Side-chain swaps in a nanobody against a tail fiber assembly protein

The target is a bacterial tail fiber assembly protein.

Target sequence: MKAYQFNEDTGLYEGEIFADSATLASVGGVTTVAPPEYGAGQVPVFDTTAQQWELLPVAIARQLLLGRRQ

Starting nanobody, numbered sequentially rather than by an antibody scheme: QVQLQESGGGLVQPGGSLRLSCAASGFIVGDNPMSWVRQAPGEGREWVSSIIAGGDSTYYADSVKGRFTIARDNVKNTLYLLMDSLKSDDTAVYYCARNTGSSGGYIEFYWGQGTQVTVSS

All structures and binding effects here are computed predictions, not experimental measurements.

The first mutant swaps the binder's Pro33 to Ala in CDR1, plus Gly101 to Leu and Tyr106 to Arg in CDR3. Pro33 rests on target Ile60 and Leu64, and Gly101 just grazes Leu64. Tyr106 lies along the target's Glu8 to Gly11 loop and hydrogen-bonds to the backbones of Asp9 and Phe46. The combination is likely an improvement, and it becomes the parent, the design that further swaps build on. Ala33 keeps only Ile60 and Arg106 only the Asp9 bond, but Leu101 reaches target Leu65 and Arg68, while binder Trp47 picks up target Gln42. Added hydrophobic contact with the target helix may outweigh the losses, though no swap is tested alone here.

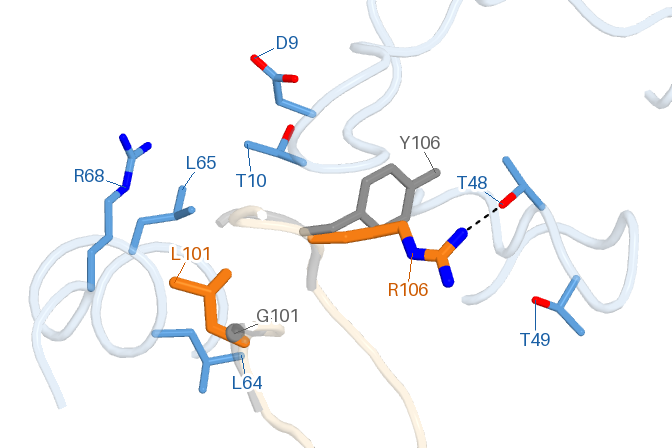
Tyr106 to Arg and Gly101 to Leu near target Asp9, Thr10, Leu65 and Arg68, with old side chains gray, new ones orange and target residues blue. Dashes in these pictures mark polar contacts in a single prediction; the text goes by what most predictions agree on, which may be fewer bonds.

Next, Ile52 to Pro changes a CDR2 residue that sits against target Ile60 and Gln63. What this does to predicted binding is weaken it, so the parent stays. The nanobody docks differently, with Pro52 meeting target Asp20. Proline may distort CDR2 while also removing a side chain that covered the helix.

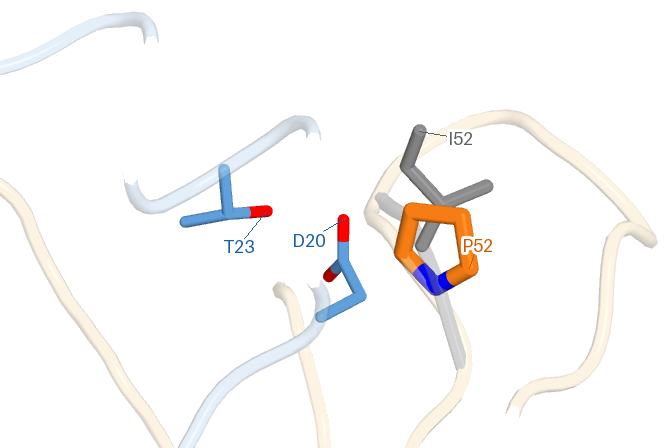
Ile52 to Pro near target Asp20 and Thr23, with the parent laid onto the mutant's pose.

Leu101 to Ile alters the binder's contact with target Leu65 and Arg68. Computationally, this mutant binds far less favorably than the parent. No reliable docking emerges, so contacts cannot explain the drop. The two side chains are the same size, but isoleucine branches closer to the backbone, which this part of CDR3 may not accommodate.

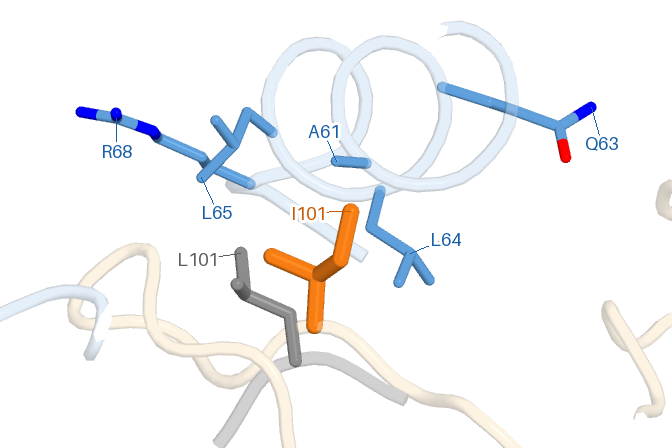
Leu101 to Ile, laid onto the parent's pose, near target Leu64, Leu65 and Arg68.

Another mutant combines Asn32 to Ser, Ala53 to Gly and Ile107 to Phe. Asn32 has no steady partner, and Ala53 hydrogen-bonds through its backbone to target Gln63. Ile107 pairs backbones with target Thr10 and nestles among Leu12, Val45, Ala61 and Leu65. The set is likely a major setback, and the model cannot place it with confidence. Glycine could loosen CDR2, or phenylalanine could crowd the hydrophobic pocket.

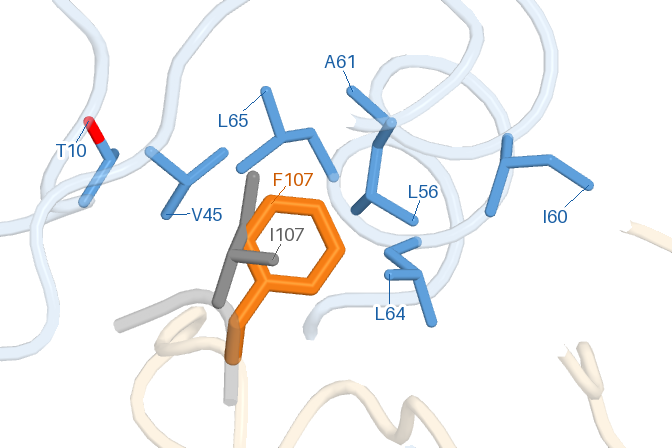
Ile107 to Phe, laid onto the parent's pose, near target Thr10, Val45, Ala61 and Leu65.

Tyr59 to Val, Arg106 to Leu and Phe109 to Met come together. Binder Tyr59 covers target Pro57, Ala59 and Ile60, Arg106 bonds to the backbone of target Asp9, and Phe109 leans on target Glu54 and Leu56. Their expected effect is to weaken binding sharply. There is no trustworthy complex to inspect, but losing two aromatic rings plausibly leaves too little surface against the target.

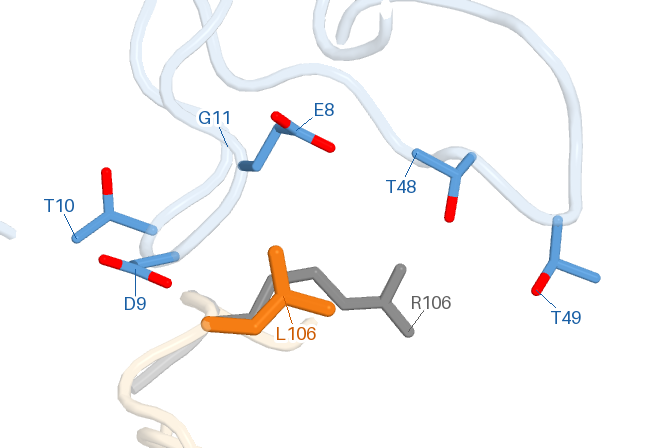
Arg106 to Leu beside target Glu8, Asp9, Thr10 and Gly11.

The next mutant carries Asn32 to Asp, Ile52 to Trp and Ile107 to Phe. Asn32 makes no lasting contact, Ile52 meets target Ile60 and Gln63, and Ile107 occupies the pocket around target Val45. In the calculations it compares very poorly with the parent and finds no convincing fit. Enlarging two contact residues at once may be more than the interface can absorb.

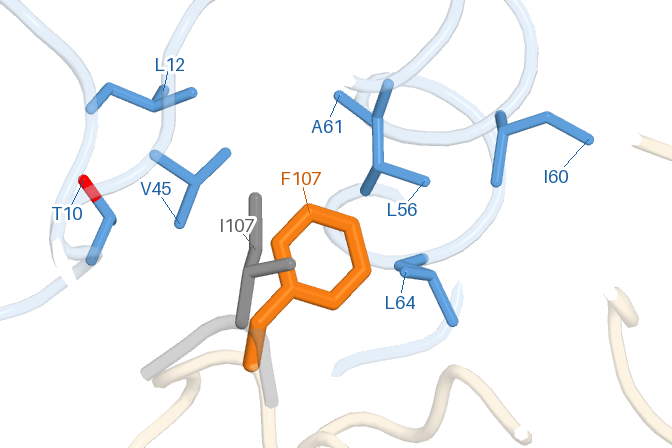
Ile107 to Phe, laid onto the parent's pose, among target Leu12, Val45, Leu56 and Ala61.

Ile52 to Leu changes only the side chain facing target Ile60 and Gln63. It is likely a wash, and the parent keeps isoleucine. Leu52 touches the same two residues, suggesting that a similarly sized aliphatic group does the same job.

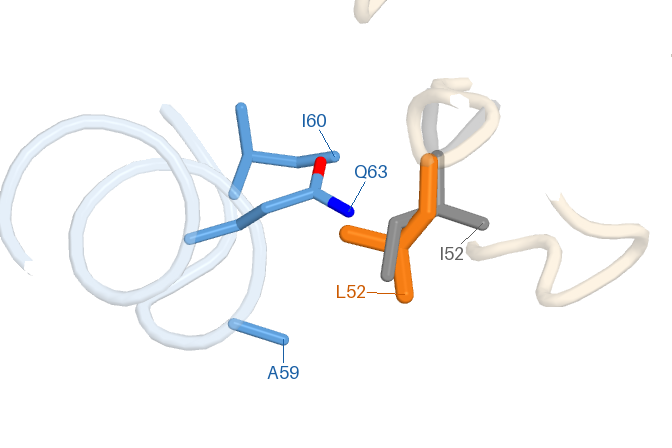
Ile52 to Leu against target Ala59, Ile60 and Gln63.

Gly105 to Arg is paired with Phe109 to Trp in CDR3. Gly105 skims target Asp9, Thr10 and Leu65, while Phe109 lies on target Glu54 and Leu56. What the pair does to predicted binding is leave it about as is, and neither swap is kept. Trp109 holds the same partners, Arg105 adds only a glancing touch on target Arg68, and binder Leu101 gains target Leu64. One aromatic ring apparently stands in for the other, while the arginine finds no salt bridge.

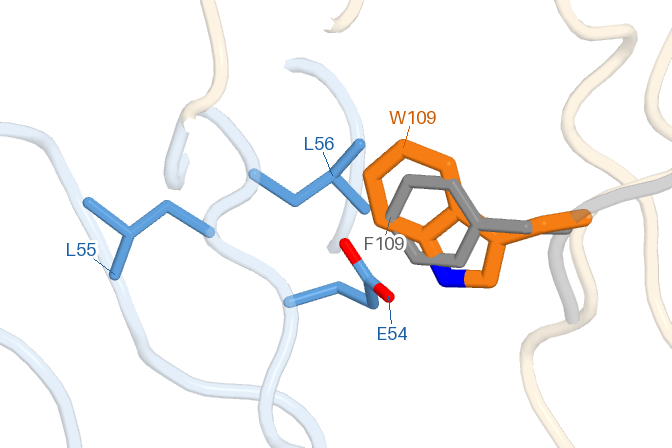
Phe109 to Trp beside target Glu54, Leu55 and Leu56.

Then come Ser35 to Met, Ser50 to Asn and Tyr59 to Lys. Ser35 brushes target Leu56, Ser50 meets target Pro57, and Tyr59 spans target Pro57, Ala59 and Ile60. This is likely a large step backward, with no dependable binding geometry. The small serines may leave room that bigger residues use up, and lysine is a poor mimic of a flat ring.

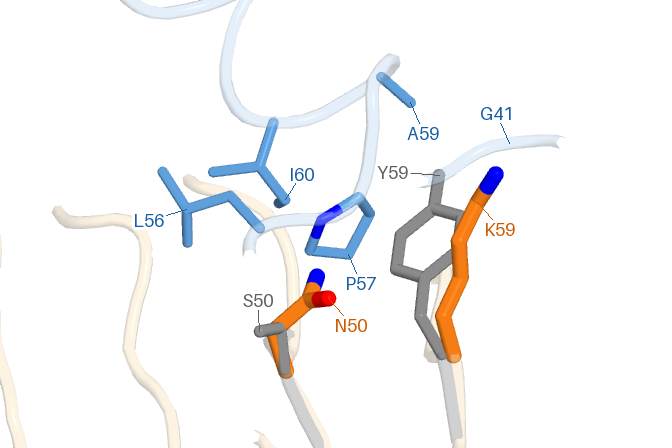
Tyr59 to Lys and Ser50 to Asn, laid onto the parent's pose, near target Pro57, Ala59 and Ile60.

Ile52 to Asn, Tyr59 to His and Asn99 to Glu all surround target Ile60. The first two positions press against it, while Asn99 lightly touches it along with target Leu56 and Leu64. The modelled effect is to weaken binding greatly, leaving the docking uncertain. Burying more polar or charged groups against this greasy patch is probably costly.

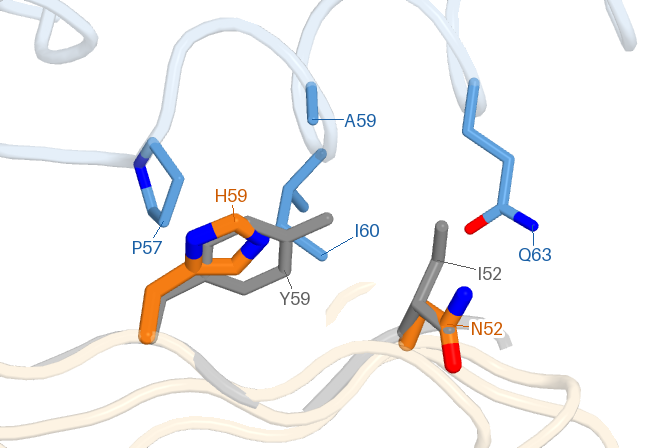
Tyr59 to His and Ile52 to Asn, laid onto the parent's pose, near target Pro57, Ile60 and Gln63.

Ala33 to Lys, Ser35 to Tyr and Tyr59 to Leu affect the same region, where Ala33 touches target Ile60, Ser35 grazes target Leu56, and Tyr59 covers the start of the target helix. Computationally, this mutant binds much worse than the parent and has no clear placement. Two bulky replacements for small residues could prevent close approach, and the lost ring at 59 may contribute.

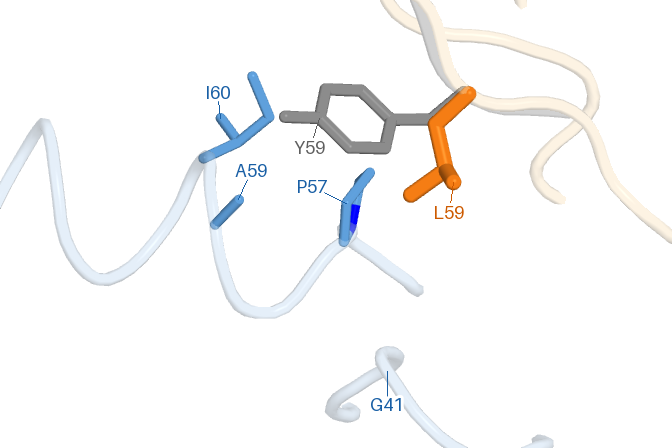
Tyr59 to Leu, laid onto the parent's pose, near target Pro57, Ala59 and Ile60.

Another mutant brings Ser50 to Gly, Thr100 to Asn and Arg106 to Lys. Ser50 rests on target Pro57, Thr100 just reaches target Leu64, and Arg106 pairs backbones with target Asp9. The trio is likely a severe setback. No credible complex results, and the modest contacts of the old residues do not explain so large a loss.

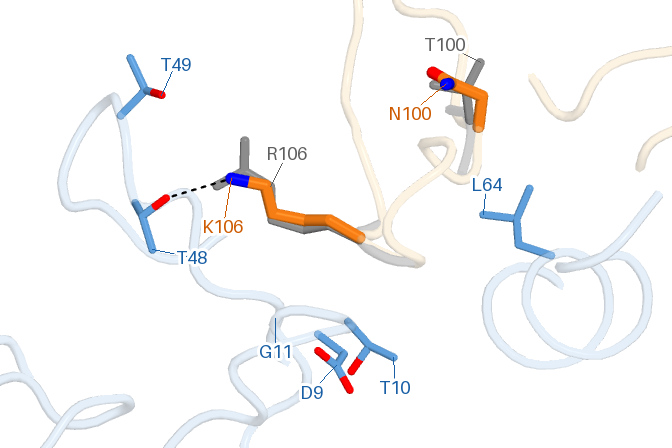
Arg106 to Lys and Thr100 to Asn near target Asp9, Thr10 and Leu64.

Asp31 to Gln and Ala33 to Pro both fall in CDR1, where Asp31 has no steady partner and Ala33 touches target Ile60. What they do to predicted binding is strengthen it, making this the new parent. The restored Pro33 contacts both Ile60 and Leu64, binder Asn99 settles onto Ile60, and binder Trp47 loses target Gln42. Proline's ring may cover the helix better and stiffen the loop. Gln31 makes no steady contact, but removing a negative charge could also matter.

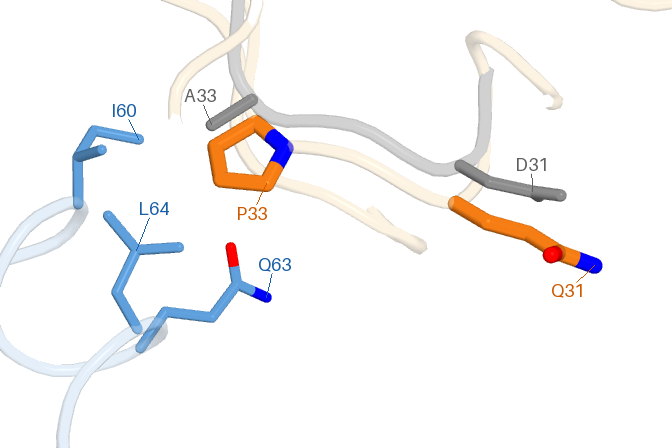
Ala33 to Pro and Asp31 to Gln, with target Ile60, Gln63 and Leu64.

Ile107 to Phe now appears alone, in the pocket formed by target Leu12, Val45, Ala61 and Leu65. Its computed binding compares unfavorably with the parent's, so it is dropped. Phe107 keeps those partners and the Thr10 backbone bond, and adds packing against target Thr10, Leu56 and Leu64. Elsewhere, binder Trp47 regains target Gln42, while binder Asn99 leaves target Ile60. The extra contacts do not explain the outcome, though the larger ring may nudge the interface out of its best fit.

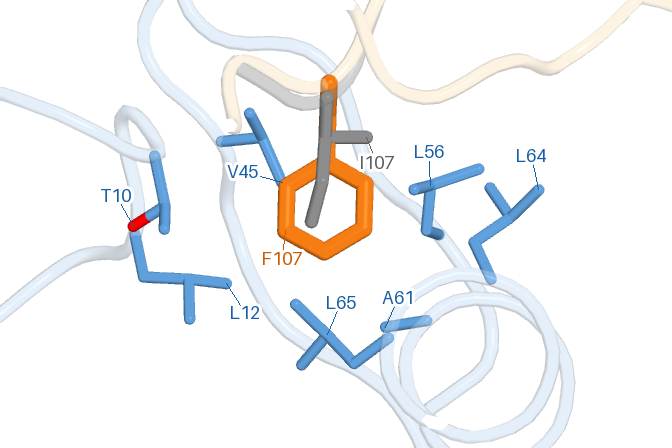
Ile107 to Phe among target Leu12, Val45, Leu56, Ala61 and Leu65.

Pro33 to Leu, Ile52 to Phe and Thr100 to Val all face the target helix. There, binder Pro33 meets Ile60 and Leu64, binder Ile52 meets Ile60 and Gln63, and binder Thr100 skims Leu64. The swaps are expected to weaken binding drastically, and they give no reliable structure. Larger side chains may simply not fit here, however hydrophobic they are.

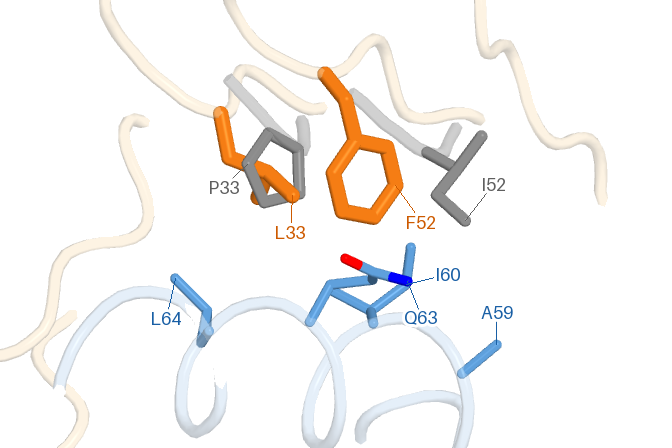
Pro33 to Leu and Ile52 to Phe near target Ile60, Gln63 and Leu64.

Arg106 to Tyr replaces a residue that, in this parent, hydrogen-bonds to the backbones of target Glu8 and Asp9. The swap is likely an improvement and is kept. Tyr106 retains the Asp9 bond, bonds to the backbone of target Phe46, and lies against Glu8, Thr10, Gly11 and Phe46. Binder Trp47 gains target Gln42, while binder Leu101 loses target Leu65. A rigid ring tipped with a hydroxyl seems to suit this loop better than a flexible charged chain.

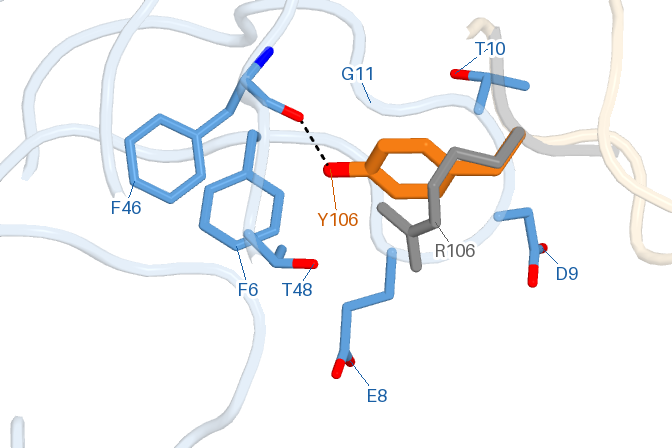
Arg106 to Tyr beside target Glu8, Asp9, Thr10, Gly11 and Phe46.

That mutant is the best design overall: QVQLQESGGGLVQPGGSLRLSCAASGFIVGQNPMSWVRQAPGEGREWVSSIIAGGDSTYYADSVKGRFTIARDNVKNTLYLLMDSLKSDDTAVYYCARNTLSSGGYIEFYWGQGTQVTVSS

Its modelled interface is confident, and it is predicted to bind far better than the start. With Pro33 and Tyr106 restored, the only net swaps are Asp31 to Gln and Gly101 to Leu. Of the two, only Leu101 makes steady contact, with target Leu64 and Arg68, but their contributions are never separated.

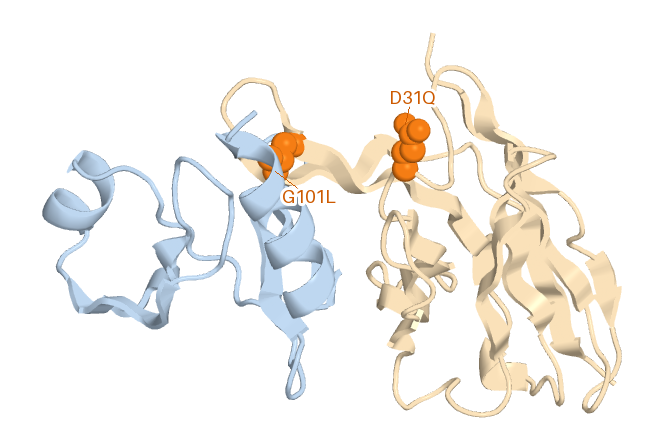
The final complex, with the target pale blue, the binder pale orange and side chains that differ from the start as orange spheres.

The predictions favor a binder that covers the target's Pro57 and the helix from Ala59 to Arg68 with closely fitted, mostly hydrophobic side chains. On the binder, that means proline at 33, isoleucine or leucine at 52, leucine at 101 and probably tyrosine at 59. They also favor isoleucine at 107 in the pocket by target Val45 and tyrosine at 106, with their backbones bonding to target Thr10 and Asp9, respectively. Along the target's Glu54 to Pro57 strand, an aromatic at binder 109 works alongside framework Trp47 and Trp111, and framework Arg45 forms a salt bridge with Glu54.

The clearest things to avoid, each predicted from a single swap, are proline at 52, isoleucine at 101, phenylalanine at 107 and arginine in place of tyrosine at 106. Added bulk or charge around target Ile60 also looks unfavorable, although that evidence comes only from combined swaps.